Mutating a minibinder against a ubiquitin-conjugating enzyme

The target was ubiquitin-conjugating enzyme E2 J2-like from Dictyostelium discoideum.

Target sequence: MSEHNSDIVHPPTKDCITRLKREFQEISKNPIENILVTPSPSNILEWHYVILGASNTPYEGGVYYGQLIFKYNYPLSPPSILMTTPSGRFETQKRLCLSISDYHPESWSPSWSTSSILLGLLSFMSDNEVTAGSIVTTNDEKRILATKSMDFNKKNKTFCELFPYLAMDE

Starting binder sequence: SEEERKEMIERLKKMSSKQLKIRHMSVIQFFRMLMRIKEAGGDDDDDDYEVLEKARDAYPSGITDKEELIETLVELIFKVFDFAEQ

Co-folded model of the target and the binder:
Amino acid sequence: MSEHNSDIVHPPTKDCITRLKREFQEISKNPIENILVTPSPSNILEWHYVILGASNTPYEGGVYYGQLIFKYNYPLSPPSILMTTPSGRFETQKRLCLSISDYHPESWSPSWSTSSILLGLLSFMSDNEVTAGSIVTTNDEKRILATKSMDFNKKNKTFCELFPYLAMDE
Amino acid sequence: SEEERKEMIERLKKMSSKQLKIRHMSVIQFFRMLMRIKEAGGDDDDDDYEVLEKARDAYPSGITDKEELIETLVELIFKVFDFAEQ
């Protein structure tokens, strides 16, 4: 038997629920250009995001889908950050090592918001800093991936269910 | 507040009609999540389901005018957030 019974699911604390409700309200009131986010309707701890590639970057025209996975005791613990869509910047389906993610709990502050996390992710996409979870590719490879990104996303049932107008780009 | 509403509208004007429709759906998904939390706590009532029905009626699928999309989204946001504070 593993010494870790970490497989036991802990329900989110009241503070976690209250904080995440407030943070979605804040994002909705103060929307970030090129960032879309929605909580899973069945799990407040599982948020889904889309980053629309910014103009004048190799990501232009790309649609990059991923998740924020919050711990039951958020905001005491940072979320995990995952990007599913191949971008040329990050490994897919692997936790991203950012100072605001669960790779660096010592750098986490409960005063950070989901908006700050997503803005940080957007900023990190635009630079070339190498950390765990990042990859090195050329700008031409990134541009090719940007053109393929929506076709990739359309194969993902969850993406299509949560972002239907984006998936039905007609 | 009126200041928050005004600032929200200015940000939404920078977005495409497609992005506005997606944000409508995001708010509706948030509302569905709120309803499930309320049901799990045993607090739901017929008025809560009426609010959900009205939020669904705000679906943007037939709206082509961008100013109308923004107005509808802003109304939806404030309606759902009043519910969230209950």

All structures and binding effects described here were predicted by computation, not measured.

1. In the Q19K/F30Y/M33Q/F81Y variant, predicted binding was far weaker than in the parent sequence, here the starting binder. The parent's Q19 had rested against target L52, F30 against target K21, F24 and P39, M33 against target P41 and I44, and F81 against target Q25, S28 and K29. The variant could not be placed reliably on the target, so its contacts were unknown. Making several greasy side chains more polar may have been costly, but no single mutation could be blamed.

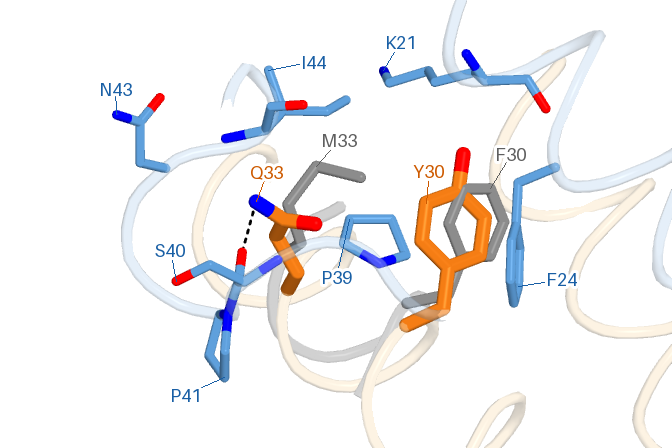
Binder mutations F30Y and M33Q near target F24, P39, P41 and I44, with old side chains gray, new ones orange and target residues blue. In every panel, a dashed line is a polar contact in that particular model; the text goes by what most predictions agree on, which may be fewer bonds.

2. The E4W/F30Y/P60W/F81L variant was predicted to perform on par with the parent sequence. In the binder's first helix, W4 lay against target K29, which E4 had only grazed. Y30 kept target F24 and P39 but lost K21, L81 kept target Q25 and K29 but lost S28, and loop residue W60 gave up the proline's contact with target Y165. Gains and losses may have cancelled, and the parent was retained.

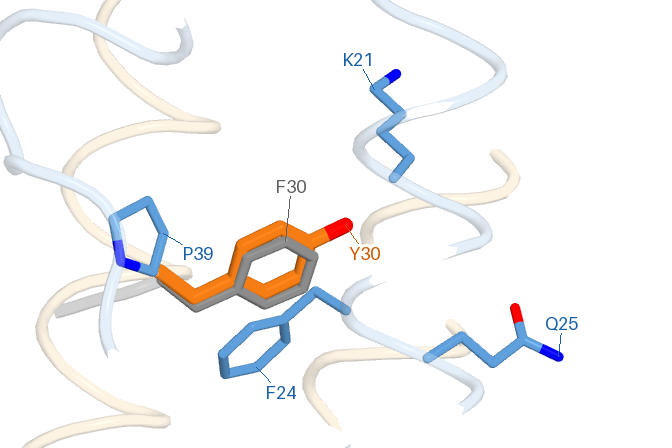
Binder mutation F30Y beside target K21, F24, Q25 and P39.

3. Introducing I22R/R23G/M33F/I37T, all in the binder's second helix, gave much looser predicted binding, with no dependable docked structure. I22 had nestled among target L36, Y165 and L166, an unpromising place for a charge. R23 had hydrogen-bonded to the backbone of target I32 and I35, which glycine has no side chain to do, and glycine also tends to destabilize helices. These were plausible causes, although the changes near target I44, at binder positions 33 and 37, may have contributed.

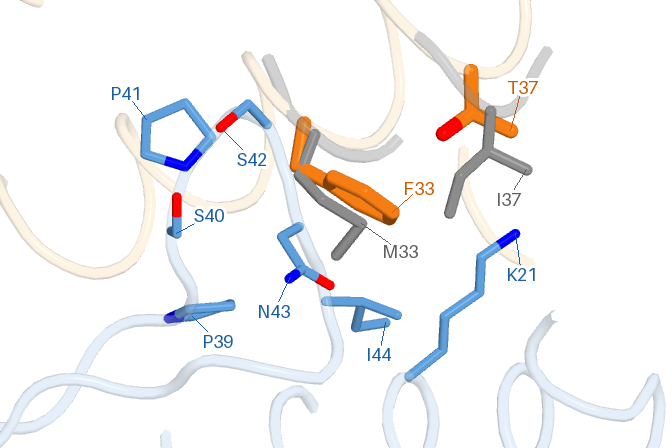
Binder mutations M33F and I37T near target P41, S42, N43 and I44.

4. In the R11E/I22V/F30I variant, the modelled interaction was far weaker than in the parent sequence, and its geometry was uncertain. Binder R11 had hydrogen-bonded to target N30 and leaned on P31, and glutamate reversed its charge and shortened its reach. The other two mutations shrank side chains that had met the target's hydrophobic residues, so poorer filling of the interface was another possible explanation.

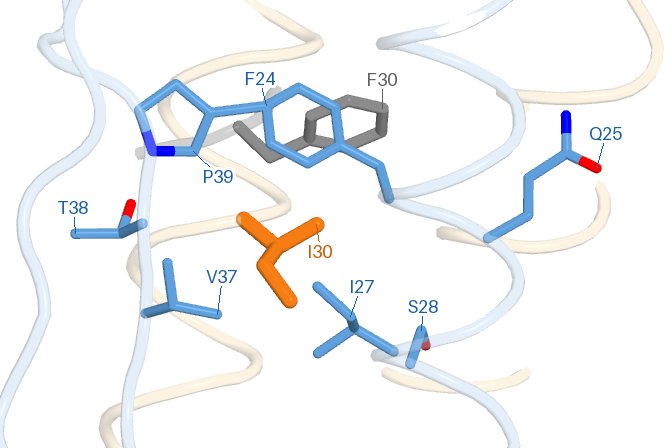
Binder mutation F30I near target F24, S28, V37 and P39.

5. Against the target, K18E/P60Q/F81W was predicted to perform far worse than the parent sequence, and no trustworthy complex emerged. Binder K18 had formed a salt bridge with target D169, which glutamate could not preserve. P60 had touched target Y165, and tryptophan may have been too bulky for the place F81 occupied along the target's Q25–K29 helix. Their separate effects could not be untangled.

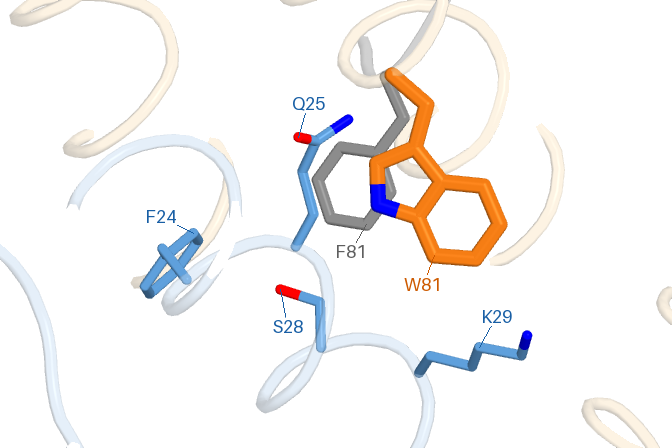
Binder mutation F81W beside target Q25, S28 and K29.

6. With L12A/M15R/K21A, predicted binding became much looser. In the parent, binder M15 had covered target P31, with L12 at the edge of that contact, while binder K21 lay along target Y165. The variant had no credible binding geometry to inspect. Proline and tyrosine rings both offer nonpolar surface, so trimming two of these side chains and charging the third may have left them poorly covered.

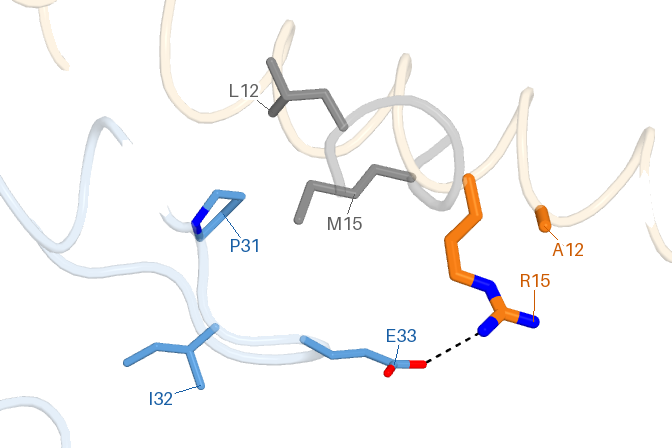
Binder mutations M15R and L12A near target P31, I32 and E33.

7. In the K21F/M33F/F81N/E85Q variant, computed binding was far weaker than in the parent sequence, and the binder's placement was unresolved. Small, polar asparagine was unlikely to cover the target helix as F81 had, whereas neighboring E85 had only brushed target Q25. The new phenylalanines replaced flexible side chains next to target Y165 and P41, where rigid rings might have fitted badly.

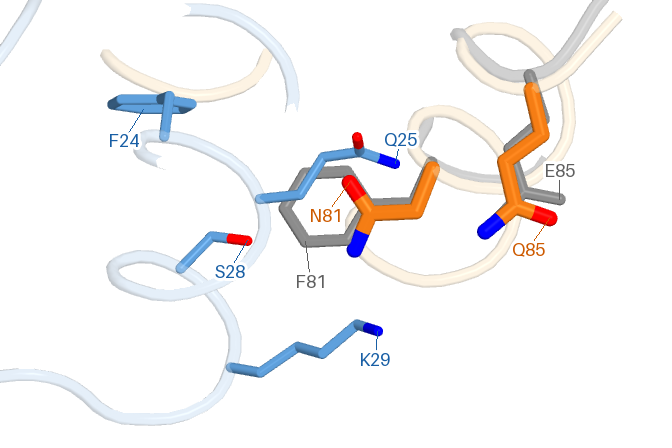
Binder mutations F81N and E85Q near target Q25, S28 and K29.

8. The Q29Y/R32E/S61K variant was predicted to perform better than the parent sequence and took its place. Binder Q29, in the second helix, had contacted target L162. Y29 kept that contact, reached target T38 and P41, and hydrogen-bonded to the backbone of target E161. Binder S26 also gained a hydrogen bond to target T38. E32 still touched target P41, and K61 made no lasting contact. Tyrosine, with a broad ring and a polar tip, was the likeliest source of the gain, though it was not tested alone.

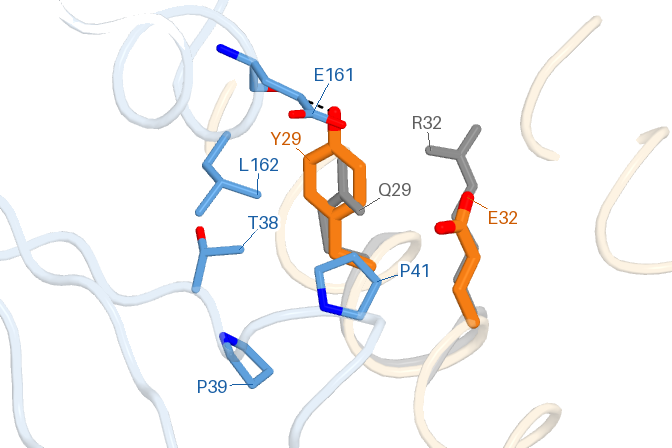
Binder mutations Q29Y and R32E near target T38, P41, E161 and L162.

9. Introducing K14R/K18E/I77V left predicted binding about steady, and the mutations were not kept. Binder position 14 stayed at the fringe of target E33, and V77 touched target S28 as isoleucine had. In this parent, K18 only skimmed the target, so there was little to lose, even though E18 sat near the like charge of target E170. This tolerance suggested that K18E alone might not explain variant 5.

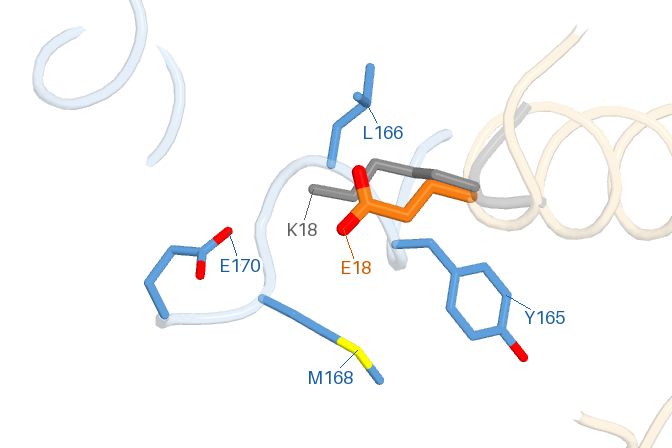
Binder mutation K18E near target Y165, L166, M168 and E170.

10. In the L12F variant, predicted binding was about as strong as in the parent sequence, which was retained. The larger ring settled against target P31, which leucine had scarcely reached. However, binder R11 lost its own contact with P31, and binder R23 lost its hydrogen bond to the backbone of target I32. A new contact can be offset by what its neighbors give up, as seemed to happen here.

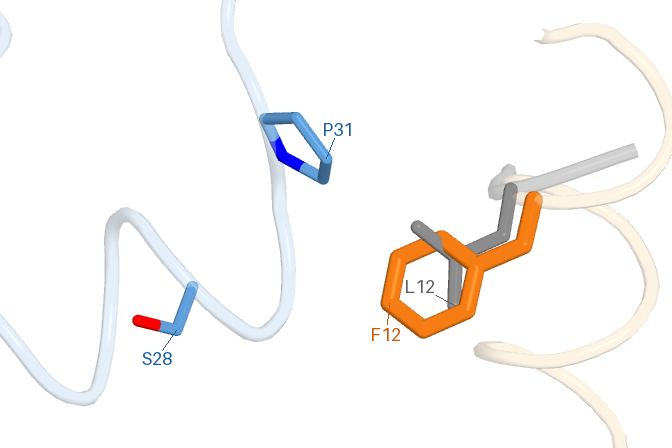
Binder mutation L12F near target S28 and P31.

11. The P60V/F81Y/A84F variant was predicted to perform far worse than the parent sequence. In the binder's fourth helix, Y81 kept target Q25 but lost S28 and K29, while F84 pressed against target K21. V60 gave up only a marginal contact with target Y165, and binder R36 lost target S42. The added hydroxyl and the extra ring nearby may have shifted position 81 off its seat.

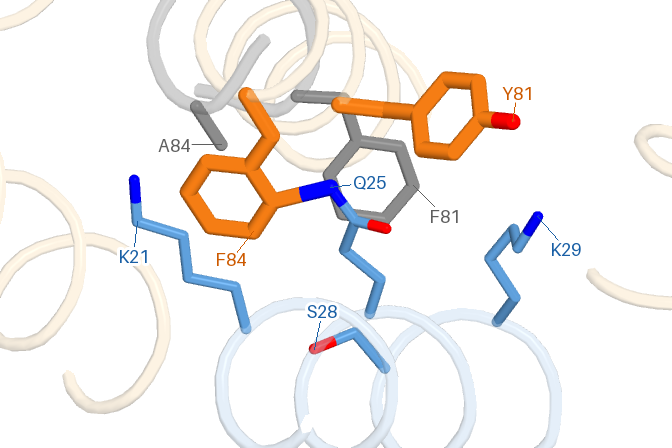
Binder mutations F81Y and A84F near target K21, Q25, S28 and K29.

12. With K18R/K21R/R36S, predicted binding held roughly steady, so the parent remained. Binder R18 reached target Y165 and L166 and hydrogen-bonded to the Y165 backbone, while R21 lay along Y165 as lysine had. The short S36 lost the arginine's hydrogen bond to the backbone of target P41, although binder M33 gained a backbone hydrogen bond there. Gains at one end of the second helix may have balanced losses at the other.

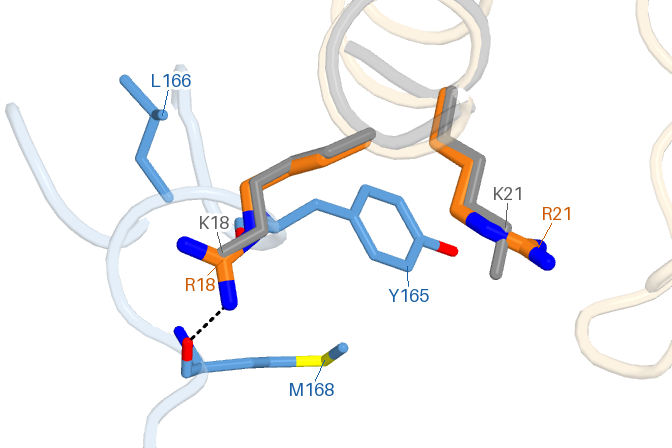
Binder mutations K18R and K21R near target Y165, L166 and M168.

13. In the A84M variant, modelled binding was about as strong as in the parent sequence, and the mutation was dropped. Methionine extended onto target K21 and Q25, which alanine had hardly touched. The position evidently had room for a flexible side chain, but covering these polar residues seemed to bring little reward.

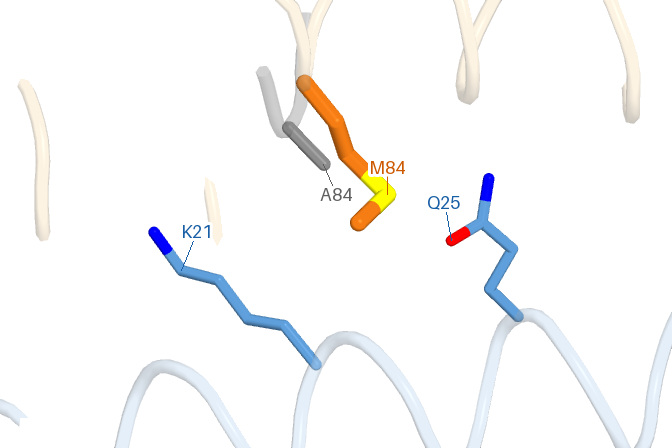
Binder mutation A84M beside target K21 and Q25.

14. Against the target, F30Y alone was predicted to perform on par with the parent sequence and was not adopted. Tyrosine preserved the ring's contacts with target K21, F24 and P39 and added a hydrogen bond to target Q25. Elsewhere, binder R23 lost its hydrogen bond to target I32, S26 lost its bond to target T38, and Y29 slipped off T38. The hydroxyl appeared to trade interactions without a net gain.

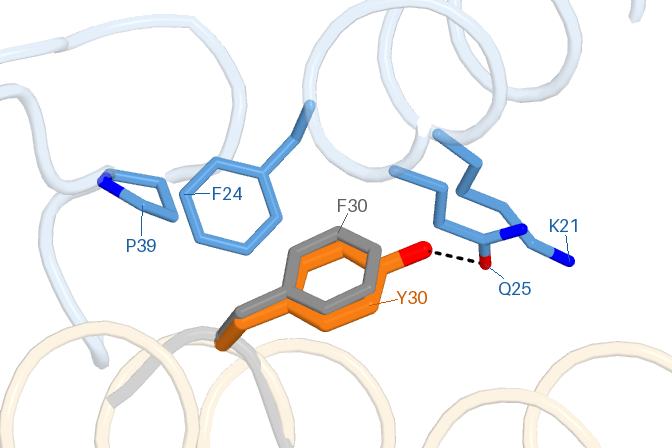
Binder mutation F30Y beside target K21, F24, Q25 and P39.

15. Introducing E10K/M15F/F30Y/M33L gave tighter predicted binding, and this variant became the parent sequence. Binder L33 kept the methionine's contacts with target P41 and I44 and added P39 and N43, suggesting that branched leucine fitted this loop well. F15 covered target P31, Y30 again hydrogen-bonded to target Q25, and K10 made no persistent contact. Since F30Y alone had been neutral, the gain probably came from the other mutations or from the combination.

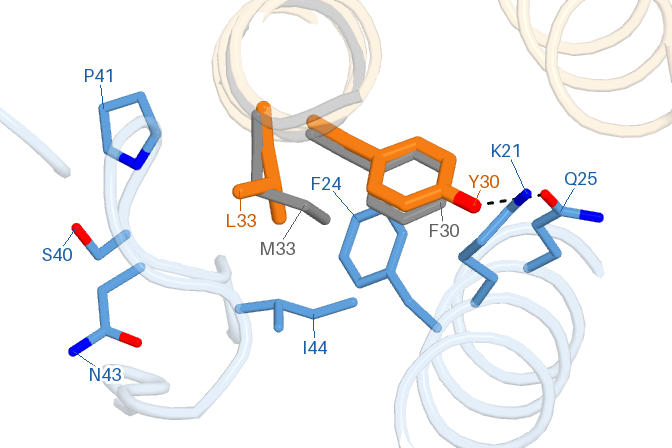
Binder mutations M33L and F30Y near target F24, Q25, P41 and I44.

16. In the R11V/I22R/Y29R variant, predicted binding was weaker than in the parent sequence. Binder V11 touched target P31 but could not replace the arginine's hydrogen bonds to target N30 and the K29 backbone. R22 kept target L36 and L166 but lost the aromatic F163 and Y165. R29 reproduced the tyrosine's contacts, which made positions 11 and 22 the likelier sources of the loss.

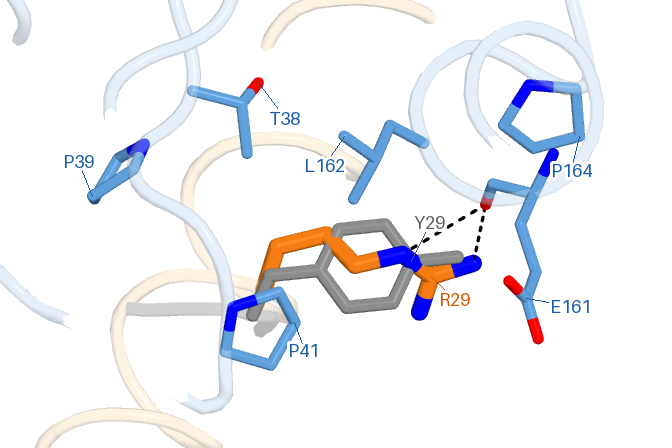
Binder mutation Y29R near target T38, P41, E161 and L162.

17. The M35V variant was predicted to perform better than the parent sequence and was carried forward. Neither side chain at this position in the second helix made sustained contact with the target. Binder L33 gained target S42, while K18 lost a hydrogen bond to the backbone of target M168 and I22 lost target F163. These contacts did not explain the improvement, which may have been indirect.

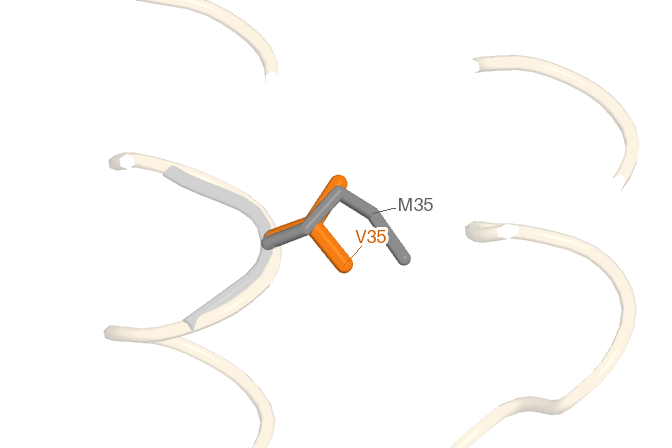
Binder mutation M35V, with no target residue near enough to be drawn.

18. With Y29H, predicted binding stayed about the same, and tyrosine was retained. Binder H29 touched target T38, P41 and L162 and hydrogen-bonded to the backbone of L162 instead of E161. Histidine also combines a flat ring with a hydrogen-bonding group, which probably let it do the same job.

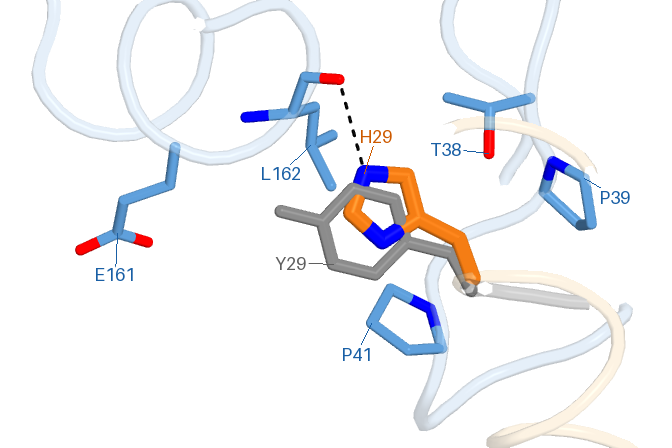
Binder mutation Y29H near target T38, P41, E161 and L162.

The best design was variant 17, which carried E10K/M15F/Q29Y/F30Y/R32E/M33L/M35V/S61K. Its interface was modelled with confidence, and it was predicted to bind far better than the starting design.

Final binder sequence: SEEERKEMIKRLKKFSSKQLKIRHMSVIYYFELLVRIKEAGGDDDDDDYEVLEKARDAYPKGITDKEELIETLVELIFKVFDFAEQ

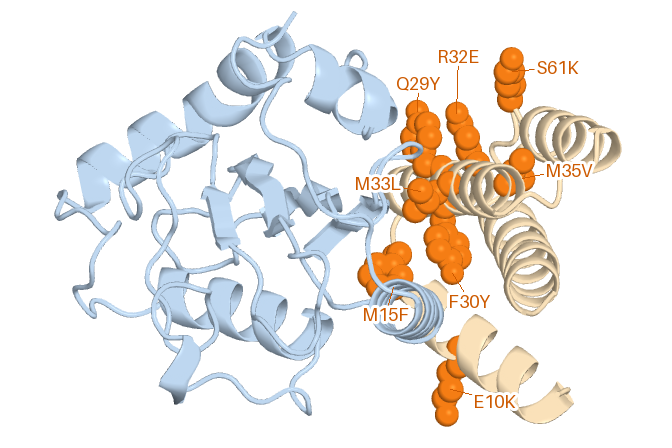
The final complex, with the target pale blue, the binder pale orange and side chains that differ from the start shown as orange spheres.

For this target, the predictions favored an interface built around the binder's second helix. They favored isoleucine at 22 against target L36, Y165 and L166, phenylalanine or tyrosine at 30 against target F24 and P39, and leucine at 33 against target P41 and I44. Position 29 suited a hydrogen-bonding ring, tyrosine or histidine, between target P41 and L162. Binder R23 and S26 supplied hydrogen bonds to the target backbone at I35 and V37, and valine was preferred to methionine at 35 for reasons that remained unclear.

Around this core, the predictions favored arginine at binder position 11 for target N30, a nonpolar residue at 15 over target P31, lysine or arginine at 21 along target Y165, and phenylalanine or leucine at 81 against the target's Q25–K29 helix. They argued against replacing R11 or R23, shrinking or charging I22, and using isoleucine at 30, glutamine or phenylalanine at 33, or tyrosine, tryptophan or asparagine at 81. Those cautions remained inferences, since each of these mutations was tested only alongside others.